# A minibinder against a Caenorhabditis CHK kinase-like domain-containing protein

The binder covered a largely hydrophobic surface of this Caenorhabditis CHK kinase-like domain-containing protein, formed by the N-terminal helix, several later helices, and neighboring loops and strands. It met that surface with two helices and a loop at each end of its 64 residues.

Target sequence: MVEKIKAQMKNAFLYILLTAIEDMVAEYEVVEDVGLGKGMLSTMQLINAEEYGGKVLLKIPGCDGTRERFLIDDNTFCTLHNTEVAAYTFLERHQEKNISYPKVYELEKMDTSVDPIKPGHIIMEYMRDITHMYCTDNLKPEELEDAVKNLARFHSIGADLTEEESKEVVRDFVKSWFTKLFIQSNKDLFIGNWKGELTDLLTSEVAKETIGKLDGILTPENFEKWNDDCQISGVQEVLCHGDYSFHNLLYQKLPDGSFKFRAIVDFQSVNWGNAAQDLTRLFVTALGGKDRRDSEDRLLKVYHDELTAASGGKAPFTFEQLQKSYARFFQLHGAIVCAVTPGLFLTYLADREDGPEKDAFRDKMMEKYQALLEDLNRKHDF

Starting binder: MYEPPVKNKKGKEYFAKMSLKLLENAMDYLDENAGEDEDDLRDFASFVIMFLISQTKQLFFPPY

Co-folded model of the target and the binder:
Amino acid sequence: MVEKIKAQMKNAFLYILLTAIEDMVAEYEVVEDVGLGKGMLSTMQLINAEEYGGKVLLKIPGCDGTRERFLIDDNTFCTLHNTEVAAYTFLERHQEKNISYPKVYELEKMDTSVDPIKPGHIIMEYMRDITHMYCTDNLKPEELEDAVKNLARFHSIGADLTEEESKEVVRDFVKSWFTKLFIQSNKDLFIGNWKGELTDLLTSEVAKETIGKLDGILTPENFEKWNDDCQISGVQEVLCHGDYSFHNLLYQKLPDGSFKFRAIVDFQSVNWGNAAQDLTRLFVTALGGKDRRDSEDRLLKVYHDELTAASGGKAPFTFEQLQKSYARFFQLHGAIVCAVTPGLFLTYLADREDGPEKDAFRDKMMEKYQALLEDLNRKHDF
Amino acid sequence: MYEPPVKNKKGKEYFAKMSLKLLENAMDYLDENAGEDEDDLRDFASFVIMFLISQTKQLFFPPY
């Protein structure tokens, strides 16, 4: 039993490593090779579709034996894909909210009730002149304001959904995903890989001590509390993006070196929950430590004012409720970022040549991580 | 044109080393919990794989 699972996991790792080390080109008709290859969980292709004005993106879930290769069942793929289709459908029905997302041409749900399974697809705009943003990049707080406003408008759609539409959105995302990710509570599965290296780069004794506390924050009991936060706190739930991380925002670098927000992408994690789920994830990924500390209260106000306007002049919760929610969810996404992203940072650091630029990058990112680790010690309700 | 944040040999080698260490830790978990329900162990393995996929996409591939 376990030996078969181990063999399948080894094969999955081998495939992923070979894919990452060697460039793969899609086998489909491609107008231009832009480095869009086969995805790990879906296939993303640039195709020529004259009926849609030229080059467009085609996303097909679960292609190329992905389900069998990665031990992922069809229900998981179906939930992820059909959630994304539902989210784009809601966006299309609520154009008055003025939310920036790639134009959608076709939406087709996955159907697992037939044999062979109908995988579904999405056809959408290929946005040009985009700078890819990573959790290792920082924006100025001013450059984040449009992402915050667009999030508020997206959140406001939740109140306008019909009963049938509301049923298409999951409610157990936070509990289900994070509990499974951290199920080995007595094993430092992710933290152990980088703990020594990150600790050696820290200069704050508070931050070093906090690394040892992450396992006590990221527990099944706490994931259940965050999942059920709105029911426990009485804060009105919203339509959360669920993965409002900096890398799921499309930005354009302008000639003056500043960054302009263009679109939200990756709606497969959309769920009912507390608005602070998305705000904390955004702030902890997009801002350096000092900028986050200096601007988070103001950015919460920008969010709340925009949500009020998008909700007919009556916010679904008070600013004080939002502030308290933010403090609670900072524990979730502050801890998650510190637990799961140092491997990305250290990999990117290792990729750079030694010298002043590498040193500046290291110092910038360590300022971000050190501030996050220190701020996990801030007071919060339950 | 998309340029991934990791493109040099040293970064790729570090990623491979990190990934193999993650695999070793996951194998140890499976061995220590071999008496658990098969569906729970399969879910664990699936989520470790999805985590690696997420890391890989952020290092080597475009966002959507």

Nothing was measured: the structures were predicted, and each effect was judged by a computed interface score. Each mutant was made from the running best, initially the starting binder.

## The two helices and their shared face

Met18Gln/Leu59Met scored above the starting binder and became the running best. In helix 1, Met18 had only grazed target Asn193, whereas Gln18 made a backbone hydrogen bond to it. In helix 2, Met59 lay against target Leu344 and Thr347, as leucine had. A polar residue may have suited the surroundings of Asn193, but neither substitution was tested alone.

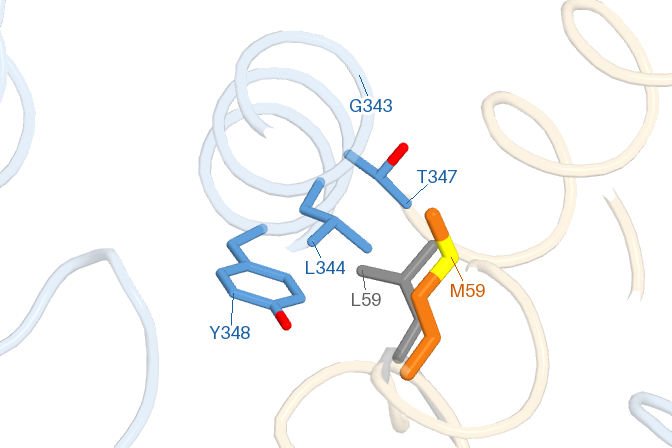
Leu59Met, with the old side chain in gray, the new one in orange, and target Gly343, Leu344, Thr347 and Tyr348 in blue. Here and below, any dashes link polar atoms that lie close in one sampled model; the text goes by what most predictions agree on, which may be fewer bonds.

Leu22Ile/Tyr29Thr, both in helix 1, scored about level with the running best and was not kept. Leu22 had touched target Phe13, Leu189 and Phe190, and isoleucine retained only Phe190. Thr29 gave up the tyrosine's hydrogen bond to the backbone of target Gln184 and most of its packing. Binder Ser19 and Leu20 now reached target Phe13, perhaps compensating.

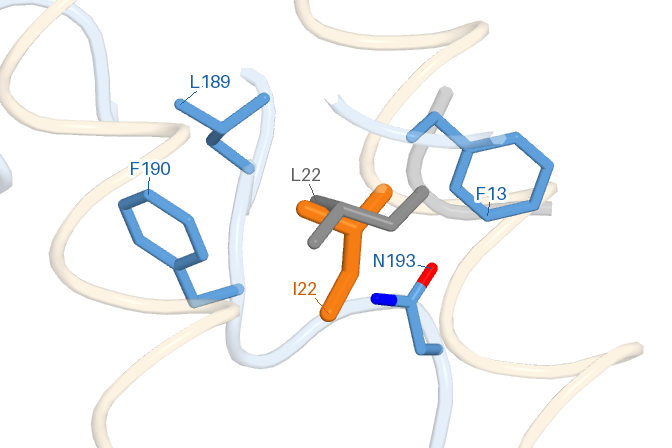
Leu22Ile beside target Phe13, Leu189, Phe190 and Asn193.

With Tyr14Lys/Leu52Asn, predicted binding was essentially unchanged, and the running best stood. In helix 1, Lys14 replaced a hydrogen bond to target Glu197 with a salt bridge and still lay along Leu346, Thr347 and Ala350. Its long chain and charged tip plausibly covered both roles of the tyrosine. In helix 2, Asn52 kept target Phe13 but lost Ile16.

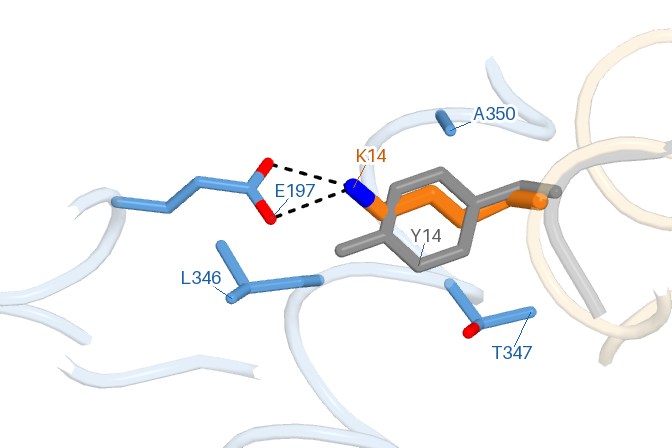
Tyr14Lys with target Glu197, Leu346, Thr347 and Ala350.

Ala26Glu/Met27Leu was inferior by the score and was dropped. Glu26, in helix 1, kept target Met9 and added Leu189, while the adjacent Leu27 held target Lys6 and Lys10 but lost Met9. The cost may have come from placing a charge between hydrophobic side chains, or from losing methionine's reach.

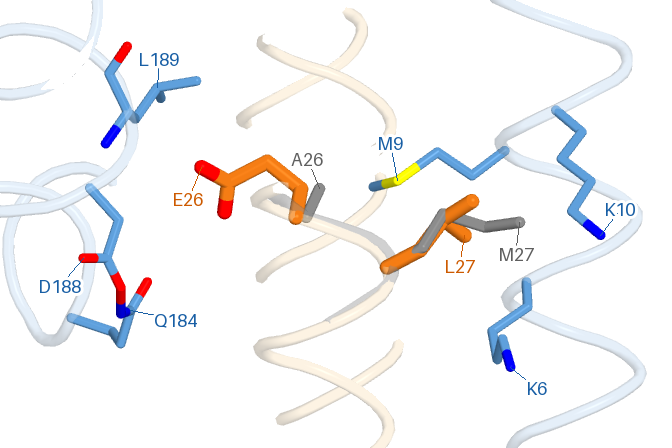
Ala26Glu/Met27Leu near target Lys6, Met9, Lys10, Gln184, Asp188 and Leu189.

## The terminal loops and the aromatic contacts

Val6Gln/Phe44Tyr scored far below the running best. Val6, in the N-terminal loop, had rested on target Thr347 and Tyr348, but glutamine found no stable partner. Nearby, binder Pro5 lost target Tyr134, and binder Asn8 lost a backbone hydrogen bond to target Asp351. In helix 2, Tyr44 kept target Leu189 and exchanged Gln184 and Ser185 for Asn186. A loosened loop was a plausible cause, though the tyrosine may have contributed.

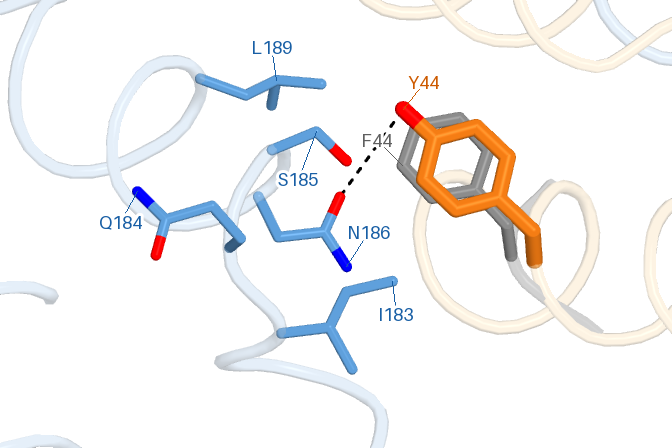
Phe44Tyr among target Ile183, Gln184, Ser185, Asn186 and Leu189.

Phe15Leu/Tyr64Phe was expected to reduce affinity and was set aside. Position 15, in helix 1, touched target Leu17 either way. The C-terminal Tyr64 had sat in a hydrophobic pocket, hydrogen bonding to the backbone of target Met127 and, through its own backbone, to target Lys59. Phenylalanine lost both bonds and retained only target Met44, Leu57 and Met124, suggesting that the hydroxyl helped seat the ring.

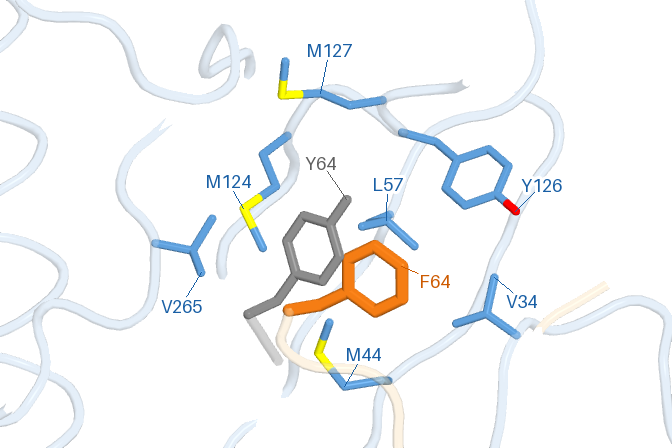
Tyr64Phe with target Val34, Met44, Leu57, Met124, Tyr126, Met127 and Val265.

Ser19Ala/Phe44Trp was superior by the score, and both substitutions were carried forward. Trp44 kept target Leu189, added Ile183, and hydrogen bonded to Ser185 and Asn186. An indole offers a broad ring and a hydrogen-bond donor, which may have suited this partly polar patch. In helix 1, Ala19 only brushed target Phe13 and Leu17, where serine had rested on Leu17. The two contributions could not be separated.

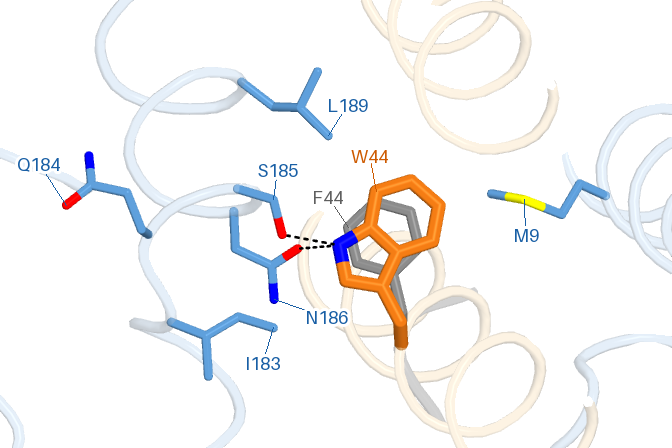
Phe44Trp among target Met9, Ile183, Gln184, Ser185, Asn186 and Leu189.

## Along the target's N-terminal helix

Ala19Asp/Leu23Met gave weaker predicted binding than the new running best. Asp19 pressed against target Phe13, probably a poor neighbor for a carboxylate. One turn along helix 1, Met23 kept target Met9 and Phe13 but lost Lys10. Hydrogen bonds farther away also disappeared, including that from binder Tyr14 to target Glu197.

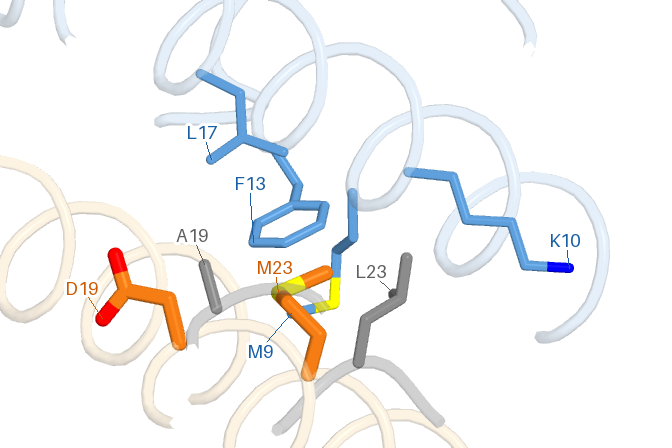
Ala19Asp/Leu23Met facing target Met9, Lys10, Phe13 and Leu17.

The Lys12Arg/Thr56Ile mutant scored below the running best. In helix 1, Arg12 traded lysine's packing against target Ile21 and Met24 for hydrogen bonds to the backbone of Ala20 and Ile21. In helix 2, Ile56 kept target Ile16 but lost Met40. The new bonds may not have repaid the lost packing.

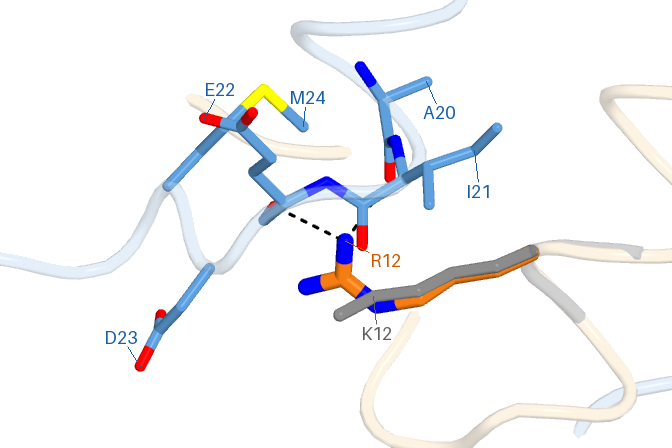
Lys12Arg beside target Ala20, Ile21, Glu22, Asp23 and Met24.

## Around target Tyr348 and Asn193

Pro5Ala/Met59Leu, which restored the original leucine in helix 2, was inferior by the score. The contacts did not explain this well: Ala5 kept target Tyr134 and Tyr348 and gained a backbone hydrogen bond to Tyr134, while Leu59 added target Tyr348 to Leu344 and Thr347. Proline's rigidity may have helped organize the N-terminal loop, but the reversion could also have mattered.

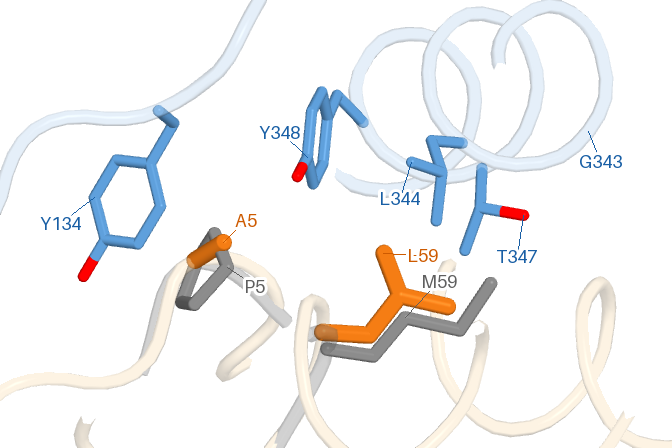
Pro5Ala/Met59Leu with target Tyr134, Gly343, Leu344, Thr347 and Tyr348.

For Gln18Thr/Asn25Met, both in helix 1, predicted binding was weaker. Thr18 lost the backbone hydrogen bond to target Asn193 and hardly reached that residue, while Met25 touched target Leu189 as asparagine had. This agreed with the first mutant in favoring glutamine at position 18, though again a second substitution clouded the comparison.

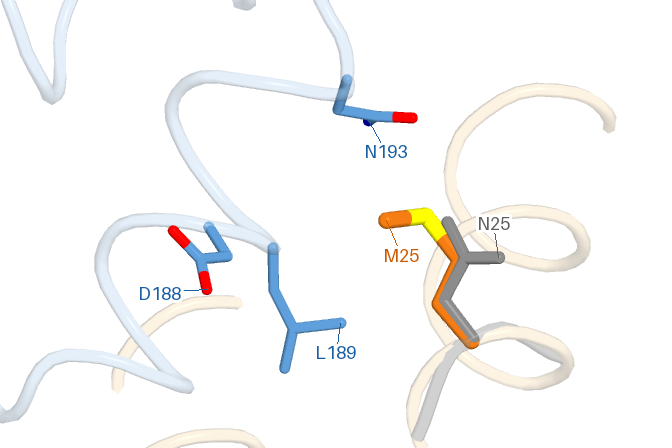
Asn25Met near target Asp188, Leu189 and Asn193.

## The binder's N-terminal region and the middle of helix 2

Gly11Leu/Thr56Leu was expected to reduce affinity sharply. The binder shifted on the target. Gly11, early in helix 1, had made a backbone hydrogen bond to target Asp351; leucine instead lay against Thr347 and Tyr348, and binder Lys7 also lost its bond to Asp351. Leu56 left target Ile16 and Met40 for Ala20. Added bulk at either site could have displaced the binder.

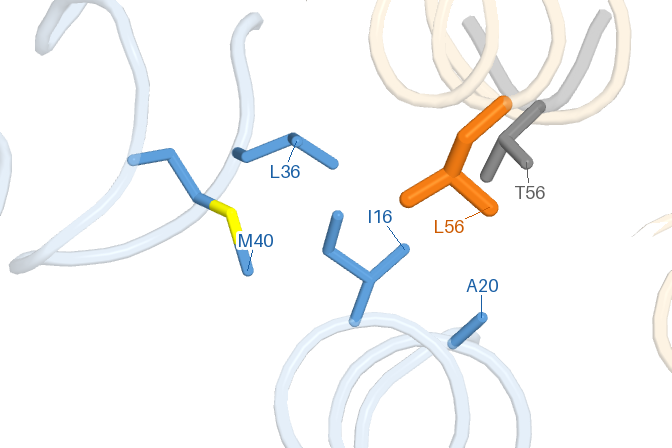
Thr56Leu with target Ile16, Ala20, Leu36 and Met40.

Val6Asn/Leu52Met was far inferior by the score. Asn6 kept target Tyr348 but exchanged Thr347 for Asp351, while Met52 preserved leucine's contacts with target Phe13 and Ile16. Both mutants with an amide at position 6 had now fallen steeply, whereas position 52 had earlier accepted asparagine. That pointed toward the loss of valine without isolating it.

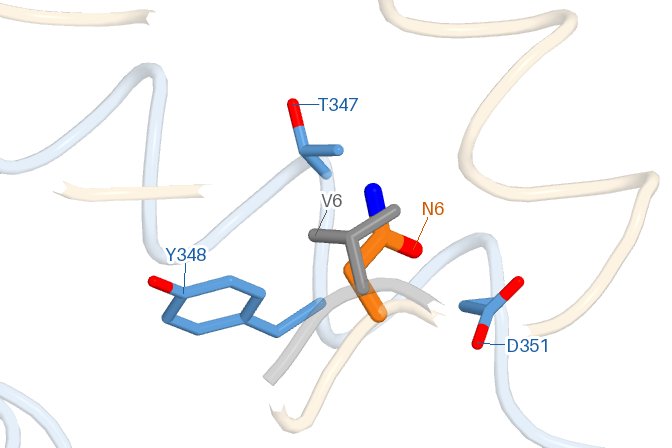
Val6Asn beside target Thr347, Tyr348 and Asp351.

Lys12Phe/Leu22Ser gave much weaker predicted binding. Phe12 touched target Ile21 and Met24, like the lysine. Ser22 hydrogen bonded to target Asn193 but gave up Phe13 and Leu189. Isoleucine had lost those same contacts with little change in score, yet had still reached target Phe190, so position 22 may have needed hydrophobic bulk more than any particular partner. A cost from Phe12 remained possible.

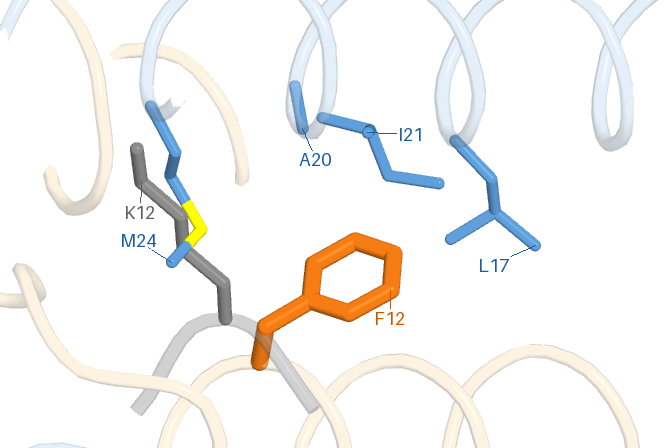
Lys12Phe near target Leu17, Ala20, Ile21 and Met24.

## The interface as a whole

The overall best was Met18Gln/Ser19Ala/Phe44Trp/Leu59Met. It scored far above the starting binder, and its interface was predicted with confidence.

Final binder: MYEPPVKNKKGKEYFAKQALKLLENAMDYLDENAGEDEDDLRDWASFVIMFLISQTKQMFFPPY

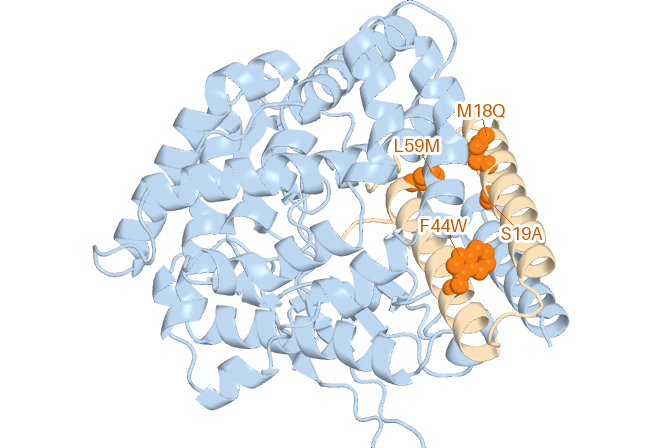
The final complex, with the target in pale blue, the binder in pale orange, and side chains that differ from the start as orange spheres.

The predictions favored a hydrophobic helical face with polar contacts at its edges. Binder Leu22, Leu23, Met27, Ile49, Leu52 and Ile53 covered the target's N-terminal helix, while Phe47, Met50 and Phe51 met its later helices, though several of these were never varied. Around that core, the preferred choices were tryptophan at 44 for packing and hydrogen bonding, glutamine at 18 beside target Asn193, a small neutral residue at 19, methionine at 59, and tyrosine in the pocket at 64. The N-terminal region did best with Pro5, Val6, Gly11 and Lys12, and position 14 accepted tyrosine or lysine opposite target Glu197.

Because substitutions came in pairs, each preference remained an inference. On that footing, the predictions argued against amides at 6, acids at 19 or 26, a small polar residue at 22, larger side chains at 11 or 56, and removal of the hydroxyl at 64.